The target was a signaling protein from Hungatella, or possibly a single domain of it, and the binder was an antibody Fv with a heavy and a light chain.

Target sequence: MIKITNQANLKFQMMSDNLQVGILKCRIDEYLSIEEMNDGFVQLSGYTAEDMEHCFKNRLSACIYEEDLSVFQSLQAGIAQGKIYATAEYRITGKDTEIRWYRLLALTQFDDTGKPSSAIGIIFNIDDGCDYIQGYLIGKPVPPDQFKR

Starting antibody: VH: EVQLQESGPSLVKPSQTLSLTCSVTGDSSRIGYWSWIRKFPGNKLEYMGYIHIVGTTKYHPSLKSRISITRDTSKNQYYLQLNSVTTEDTATYYCASNYLKVWGAGTTVTVSS VL: DIVLTQSPATLSVTPGDSVSLSCRASQSVKNYLHWYQQKSHESPRLLIKYATTLVSGIPSRFSGSGSGTDFTLSINSVETEDFGMYFCQQFKSGPYTFGGGTKLEIK

Modelled complex:
């Protein structure tokens, strides 16, 4: 039974099924290993839960385009250090071999002792947004208030 | 880090099946797909098709009826099979990693009687 | 399939000349285009990745420009070692395709 006090998870699951948004529940490990995923992730990435388990050991990092892995790792490090949320934009290689841009919003979940225990990932396609983020991430100063949250 | 090497026969008779193996060494845990490419006499390159690590394949339309690309993930090997070859299939055959970033050395196959 | 048209088919030059090789795509491939050099009996060698990024170890006389449908490989002051075939290749959408190539040869 889904807890009502976790309304963000319920709201995102309902909205993602209607709005083509990927929702993941991940362990906070080096790979952001996937424990749960919605159909929106399958539609966006082309990878089923079976694909993720059998070919990628459920590792979200394994889907990330190799040139963008450092961006993903910085997001993971922030979550593991206890940031309430983190965002990143990176590419995923689809099952059809096409490279597509995605934005990940990772929301940290904390255990009863206050330590990071899991993350909720919200993923959506941003294919045309890469020009701004690429410029800011590669070498230009990025004011914190200019990131969409 | 990823290294590829093609192996197989250098001579195949017309109407037979060409079978080649791509052996992959190095860290391939993140490689999404493996491709076969051939270079004809006259230096024209043709992308033959790929196999994704999840097993999905896609083939060049002109080869679709006679090509098969398969894999053995436990051996880290990828296979090309081309049926009913003719002299027009004489080429140097390459395997390559994601986005054709890393290529094997290639193996020349002659189709003649 | 995305068709890549390279021109010219053959380019005859003297060492020291500067040249530009063209690759045109039948539809946008954004920046998902590589340039390769292939000398006789060798595997293709990646020169330029993502249309404009020079690969480590490739001489700075090589450069790439363009995006979308029109791409150019430039060689500033051709050296004798540069003669051979040059291919563009798109990796935006499968099946990936190659241009027909430009042969760079000594005049």
């Amino acid at each position: 039974m889904i807890k009502i006090t976790n309304q963000a998870n319920l709201k995102f699951q309902m909205m993602s099924d209607n709005l083509q948004v990927g929702i993941l529940k991940c362990r906070i490990d080096e790979y952001l290993s996937i424990e749960e995923m919605n159909d929106g992730f399958v539609q966006l990435s082309g990878y089923t839960a079976e694909d993720m388990e059998h070919c990628f050991k459920n590792r979200l990092s394994a889907c990330i385009y190799e040139e963008d892995l450092s961006v993903f790792q910085s997001l993971q490090a922030g979550i593991a250090q206890g940031k309430i949320y983190a965002t990143a934009e990176y590419r995923i290689t689809g099952k059809d071999t096409e490279i597509r841009w995605y934005r990940l919003l990772a929301l940290t979940q904390f255990d009863d002792t206050g330590k990071p225990s899991s993350a909720i990932g919200i993923i959506f396609n941003i294919d045309d947004g890469c020009d701004y983020i690429q410029g800011y991430l590669i070498g230009k100063p990025v004011p914190p208030d200019q990131f969409k949250r | 880090e990823v290294q590829l090497q093609e192996s197989g026969p250098s001579l195949v008779k017309p109407s037979q099946t060409l079978s080649l193996t791509c052996s992959v060494t190095g860290d391939s845990s993140r490689i999404g797909y493996w491709s076969w490419i051939r270079k004809f006499p006259g230096n024209k390159l043709e992308y033959m098709g790929y196999i994704h690590i999840v097993g999905t394949t896609k083939y060049h339309p002109s080869l679709k009826s006679r090509i098969s690309i398969t894999r053995d993930t436990s051996k880290n090997q990828y296979y090309l099979q081309l049926n009913s070859v003719t002299t027009e299939d004489t080429a140097t055959y390459y395997c390559a990693s994601n986005y054709l970033k890393v290529w094997g050395a290639g193996t020349t196959v002659t189709v003649s009687s | 399939d995305i068709v890549l048209t390279q021109s010219p088919a053959t380019l005859s030059v003297t060492p020291g000349d500067s040249v530009s090789l063209s690759c045109r795509a039948s539809q946008s491939v954004k920046n998902y285009l590589h340039w390769y050099q292939q000398k006789s009996h060798e595997s293709p060698r990646l020169l330029i990745k993502y249309a404009t990024t020079l690969v480590s170890g490739i001489p700075s006389r090589f450069s790439g420009s363009g995006s979308g449908t029109d791409f150019t490989l430039s060689i500033n002051s051709v050296e004798t070692e540069d003669f051979g075939m040059y291919f563009c290749q798109q990796f935006k959408s499968g099946p990936y395709t190659f241009g027909g190539g430009t042969k760079l040869e000594i005049k």

Residues are numbered sequentially along each chain, rather than by an antibody convention. Those marked heavy or light belong to the binder, and all others to the target.

The site combined helical residues, including C55, F56, C63 and the acidic pair E66 and E67, with strand residues such as R91, T93, T97 and I99. Loops contributed Y47, Y65 and K95.

Nothing here was measured: the structures were predicted, and every effect on binding was a computational judgment of the modelled interface. Each variant was built on the best design so far, the incumbent, and compared with it.

## Heavy I53A and Y99D

Heavy I53, in CDR-H2, rested against F56. Heavy Y99, in CDR-H3, lay against Y65, T93 and I99 and hydrogen-bonded to T93. By the model's reckoning, changing them to alanine and aspartate made a far weaker binder. No reliable pose emerged. Both changes removed nonpolar surface, a plausible cause, but their effects could not be separated.

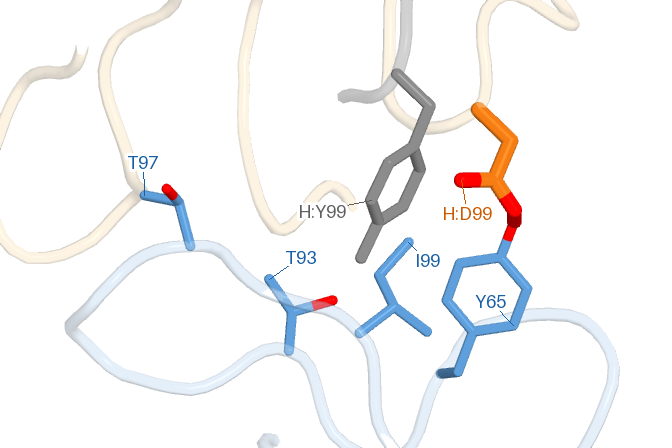
Heavy Y99D is shown near Y65, T93, T97 and I99, with the old side chain gray, the new one orange and target residues blue. The close-ups each come from a single predicted structure, whose polar contacts are dashed; the text goes by what most predictions agree on, which may be fewer bonds.

## Heavy Y99V and light Y32A

Heavy Y99 now became valine, while light Y32, which also touched I99 from CDR-L1, became alanine. This variant was predicted to engage the target far less strongly than the incumbent. Again the model could not place the antibody with confidence. Removing both rings probably left I99 poorly covered.

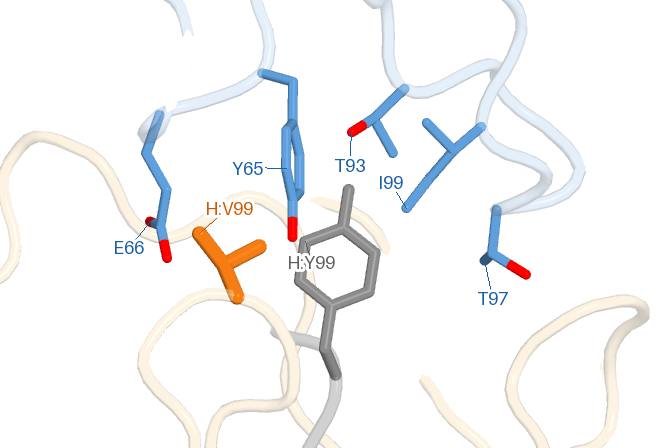
Heavy Y99V, laid onto the earlier design's pose, is shown with Y65, T93, T97 and I99.

## Light Y32F

This change kept the ring beside I99 and removed only its hydroxyl. Predicted binding suffered badly, and no trustworthy pose was found. The hydroxyl had no identified hydrogen bond to the target, so the contacts did not explain the loss.

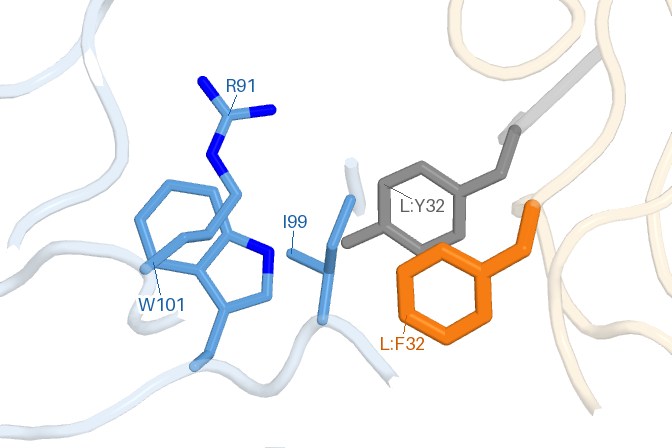
Light Y32F is shown beside R91, I99 and W101.

## Heavy G32I

Heavy G32, in CDR-H1, had no lasting contact with the target. In simulations of the complex, the isoleucine variant was predicted to bind far more favorably, and it became the incumbent. The new side chain settled against C63 and T93, and heavy I53 reached C55, although heavy V54 left F56 and heavy K101 lost its salt bridge to E67. Isoleucine probably filled a largely nonpolar space that glycine had left empty.

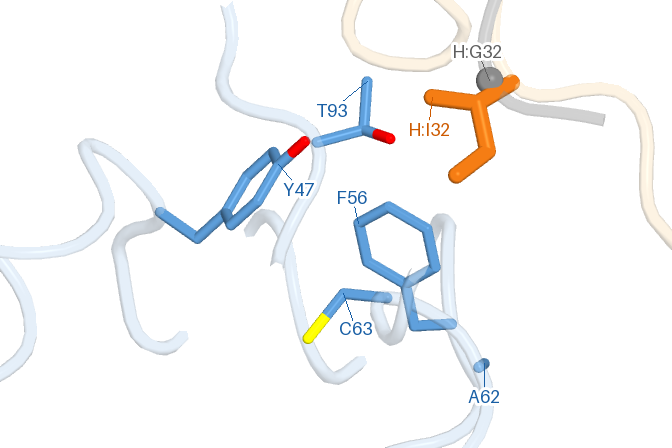
Heavy G32I is shown among Y47, F56, A62, C63 and T93.

## Heavy Y33F and light G94T

Heavy Y33, in CDR-H1, leaned on T93 and T97, while light G94, in CDR-L3, only grazed D96 and T97. With phenylalanine and threonine in their places, the model judged the binder stronger, and both changes were kept.

Heavy F33 held the same contacts, and light T94 merely brushed T97. Heavy Y99 gained contact with T97, including a backbone hydrogen bond, and heavy K101 recovered its bridge to E67. The loops may have seated better around T97, though neither change could be credited alone.

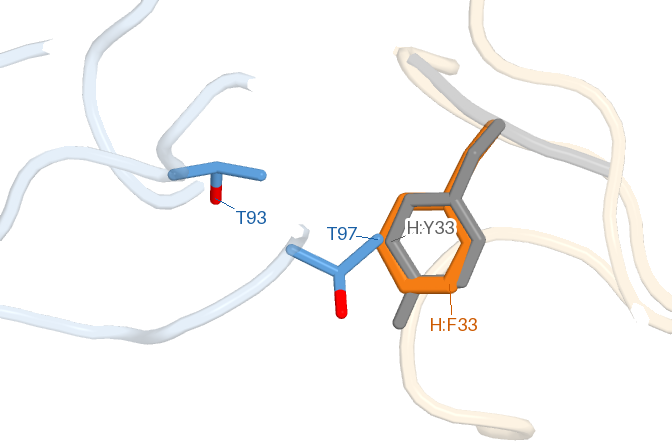
Heavy Y33F is shown next to T93 and T97.

## Heavy K101E and light Y96F

Heavy K101, in CDR-H3, formed salt bridges with E66 and E67, and light Y96, in CDR-L3, hydrogen-bonded to T97. The variant with glutamate and phenylalanine there was predicted to engage the target more strongly, and it became the incumbent.

Yet those bonds were gone: heavy E101 only skimmed Y65, and light F96 skimmed T97. The contacts offered no explanation for the gain. Exposed salt bridges often contribute little, because water competes for the charges, and these appeared dispensable.

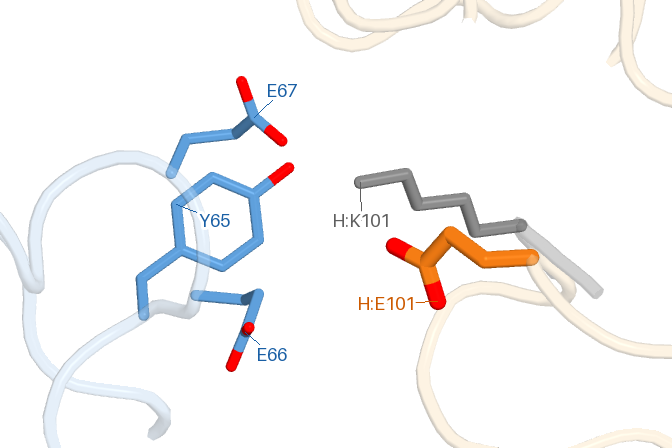
Heavy K101E is shown with Y65, E66 and E67.

## Heavy V54Y

Heavy V54, in CDR-H2, nestled among Y47, D51, C55 and K95. With tyrosine there, computed binding fell sharply. The ring kept the other neighbours but lost D51, and heavy I32 came away from F56. The space was probably too tight for so large a side chain.

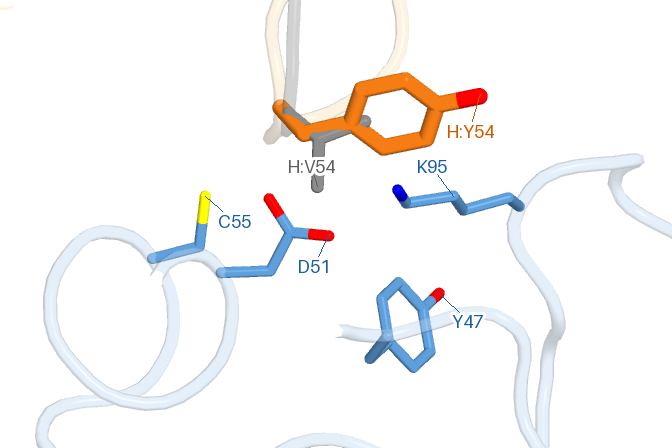
Heavy V54Y is shown among Y47, D51, C55 and K95.

## Heavy I53L and light K92Y

Heavy I53 lay against C55 and F56, and light K92, in CDR-L3, scarcely reached E98. In simulations, the variant with leucine and tyrosine was predicted to bind less favorably. Both new residues kept the same partners. Light Y50 lost its hold on R91 and hydrogen-bonded to Y65 instead, as did heavy E101, while heavy R30 pressed closer to E66. A small shift in pose may have been the cost, but either change could have caused it.

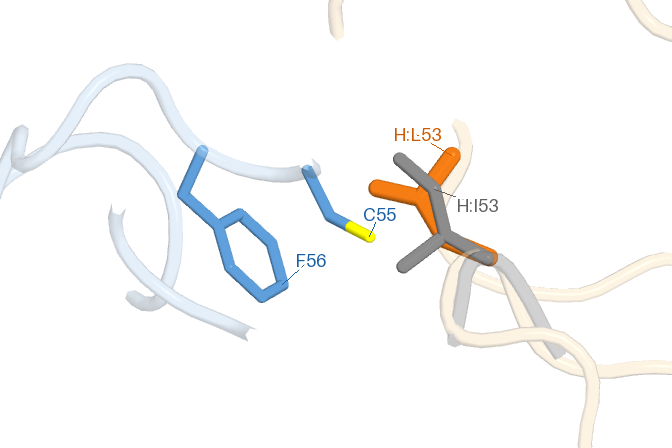
Heavy I53L is shown against C55 and F56.

## Heavy F33Y

This change returned the hydroxyl to the ring lying against T93 and T97. By the model's reckoning, it made a weaker binder. Tyrosine gained hydrogen bonds to the backbone of G94 and T97, but heavy I32 lost C63 and heavy Y99 lost its bond to T93. Accommodating the hydroxyl seemed to disturb more useful contacts nearby.

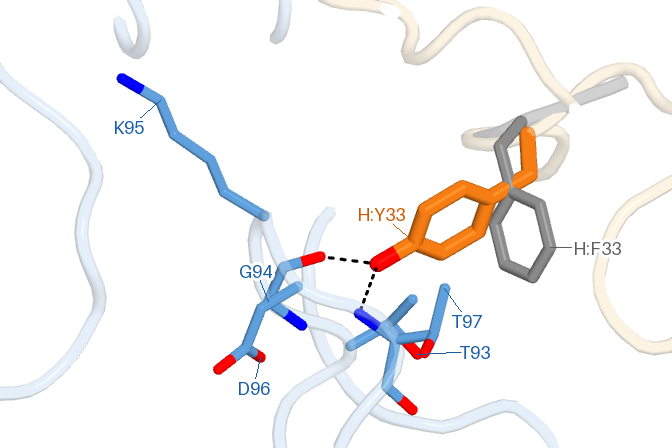
Heavy F33Y is shown alongside T93, G94, K95, D96 and T97.

## Heavy R30E and light K92Q

Heavy R30, in CDR-H1, hydrogen-bonded to the backbone of S61 and I64, formed a salt bridge with E66 and touched L69. Light K92 was marginal, at E98. Changed to glutamate and glutamine, they gave a variant expected to engage the target less strongly. Neither new residue held a contact, and heavy I32 lost C63. The arginine was the likelier loss, since glutamate cannot donate those hydrogen bonds and would repel E66.

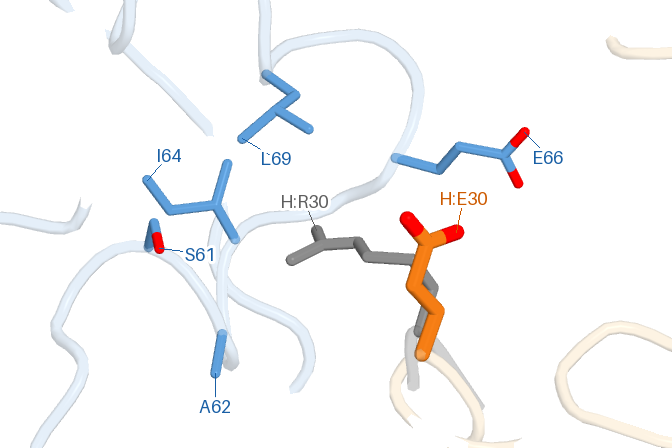
Heavy R30E is shown with S61, A62, I64, E66 and L69.

## Heavy H52L and V54I

Heavy H52, in CDR-H2, sat against Y47 and K95 and hydrogen-bonded to Y47 and the G94 backbone. Heavy V54 touched Y47, D51, C55 and K95. With leucine and isoleucine in their places, predicted binding suffered greatly. Heavy L52 retained only K95, heavy I54 kept all of valine's partners, and light Y50 let go of R91. The missing histidine bonds were a likely cause, although crowding at heavy 54 may have contributed.

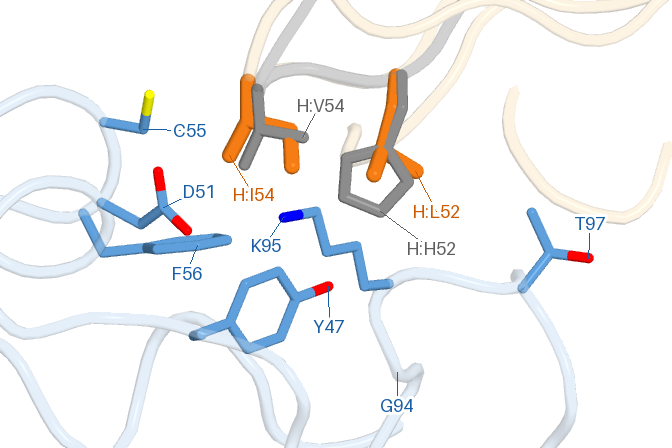
Heavy V54I and H52L are shown around Y47, C55, G94 and K95.

## Heavy Y50M and light T53I

Heavy Y50, in CDR-H2, rested on T97, while light T53, in CDR-L2, stood clear of the target. The simulated complex with methionine and isoleucine was less favorable. Methionine still met T97, and light I53 stayed clear. Heavy K58 and E101 gained hydrogen bonds, while light Y50 lost its bond to R91. A rigid ring may support T97 better than a flexible chain, but the pairing left that uncertain.

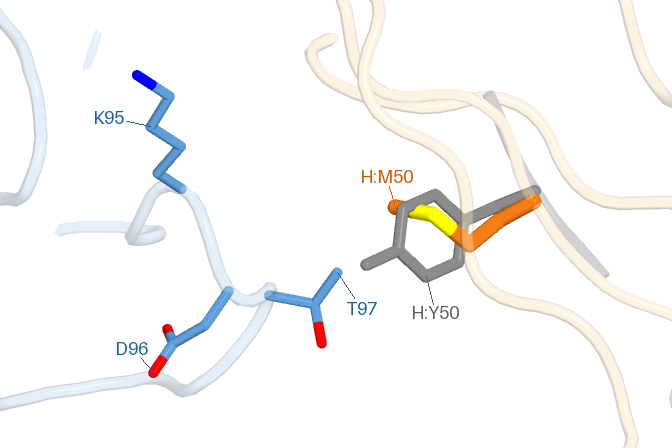
Heavy Y50M is shown near K95, D96 and T97.

## Light K49R

Light K49, a framework residue, lay against E67 and formed a salt bridge with it. The model rated the arginine variant about as good a binder as the incumbent, which stayed in place. Arginine preserved both interactions, though light Y50 slipped off Y65. Either positive side chain apparently served.

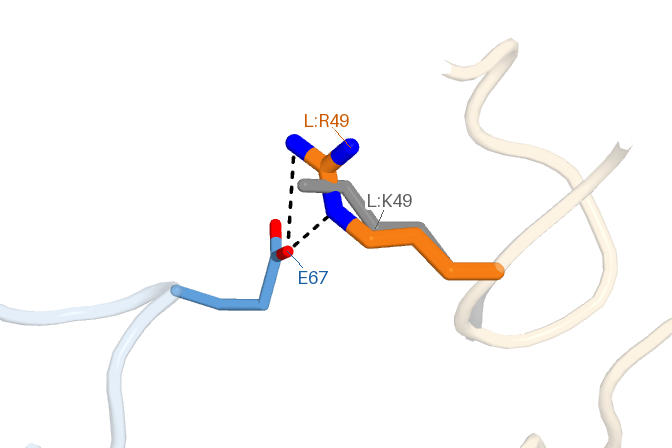
Light K49R is shown with E67.

## Light Y32H and Y50Q

Light Y32 touched I99, and light Y50, in CDR-L2, lay against Y65 and R91, hydrogen-bonding to the latter. The variant with histidine and glutamine was predicted to engage the target about as strongly, and was not adopted. Histidine only brushed I99, while glutamine hydrogen-bonded to both Y65 and R91. This edge seemed to accept smaller polar residues, unless one change offset the other.

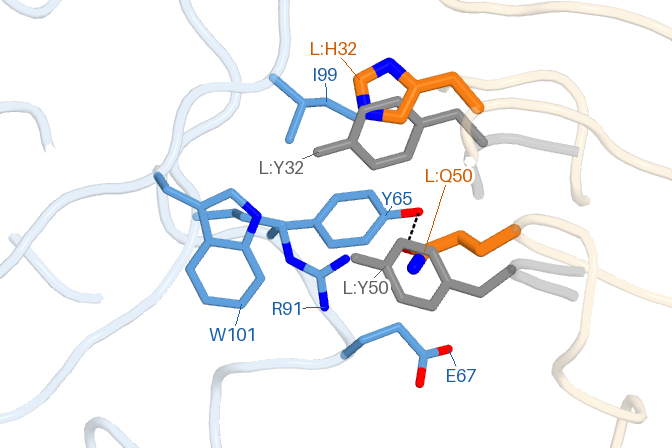
Light Y50Q and Y32H are shown with Y65, E67, R91, I99 and W101.

## Heavy F33I

Here isoleucine replaced the ring against T93 and T97. Computed binding was essentially unaffected, and phenylalanine stayed. Isoleucine met only T97, which light T94 now also contacted more closely. Taken with the tyrosine result, this suggested that being nonpolar mattered more here than being aromatic.

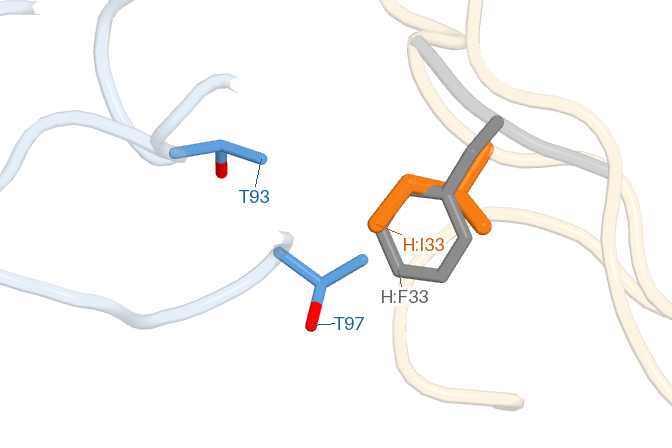
Heavy F33I is shown beside T93 and T97.

## Heavy Y99W and light Y32W

Heavy Y99 spanned Y65, T93, T97 and I99, hydrogen-bonding to T93 and the T97 backbone, and light Y32 adjoined I99. In simulations, the double tryptophan variant was predicted to bind far less favorably. Both rings reached I99 and the backbone bond survived, but the bond to T93 did not. Heavy I32 lost C63, and heavy F33 lost T93. The added bulk probably pushed these neighbours out of position.

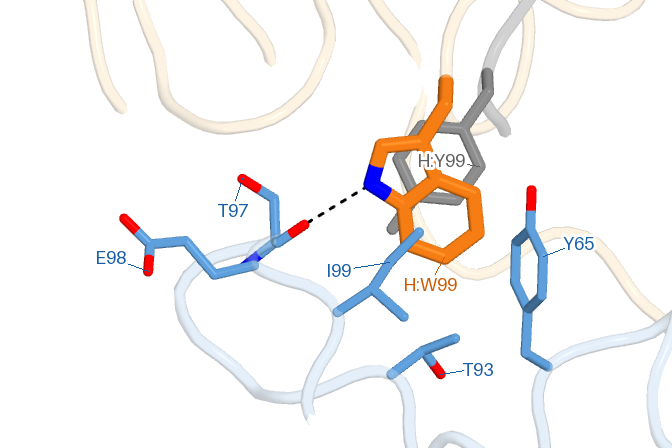
Heavy Y99W is shown among Y65, T93, T97, E98 and I99.

## Heavy R30Y and I32V

Heavy R30 linked the S61 and I64 backbone with E66 and L69, and heavy I32 fitted against F56, C63 and T93. By the model's reckoning, tyrosine and valine there made a weaker binder. Tyrosine touched E66 and L69 without arginine's hydrogen bonds or salt bridge, and the shorter valine fell short of C63. Either loss could have accounted for the decline.

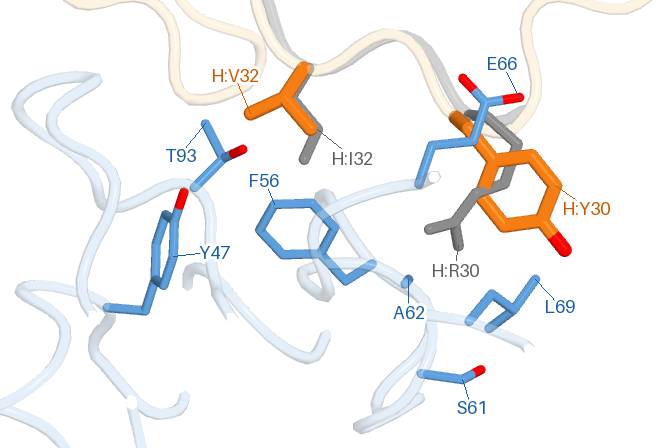
Heavy R30Y and I32V are shown with F56, S61, E66, L69 and T93.

## The resulting design and what the target favored

The best design overall carried heavy G32I, Y33F and K101E, with light G94T and Y96F. It was predicted to bind far better than the start, through a confidently modelled interface.

Final antibody: VH: EVQLQESGPSLVKPSQTLSLTCSVTGDSSRIIFWSWIRKFPGNKLEYMGYIHIVGTTKYHPSLKSRISITRDTSKNQYYLQLNSVTTEDTATYYCASNYLEVWGAGTTVTVSS VL: DIVLTQSPATLSVTPGDSVSLSCRASQSVKNYLHWYQQKSHESPRLLIKYATTLVSGIPSRFSGSGSGTDFTLSINSVETEDFGMYFCQQFKSTPFTFGGGTKLEIK

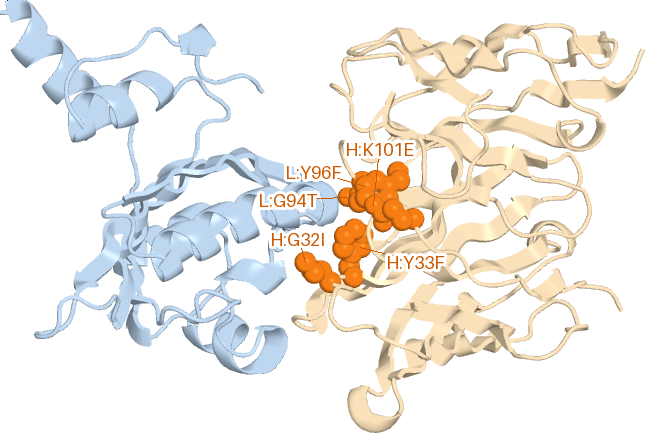
The whole final complex is shown with the target pale blue, the binder pale orange and the side chains that differ from the start as orange spheres.

The predictions favored an interface carried mainly by the heavy chain. The clearest preferences were isoleucine at heavy 32, against F56, C63 and T93, a nonpolar residue at heavy 33, and a compact one such as valine at heavy 54. On evidence from paired changes, they also favored keeping heavy R30 for its backbone bonds and E66, heavy H52 for Y47 and G94, and heavy Y99 across Y65, T93, T97 and I99. Heavy Y50 and I53 also seemed worth retaining.

On the light chain, lysine or arginine at 49 suited E67, and tyrosine or glutamine at 50 suited Y65 and R91. Light 32 appeared to prefer a modest ring with a polar group, tyrosine or perhaps histidine.

The predictions argued against phenylalanine at light 32, tyrosine at heavy 33 or 54, and shrinking or enlarging both tyrosines around I99 together. They also cautioned against pursuing polar bonds for their own sake, since one variant improved while giving up salt bridges and another declined while gaining hydrogen bonds.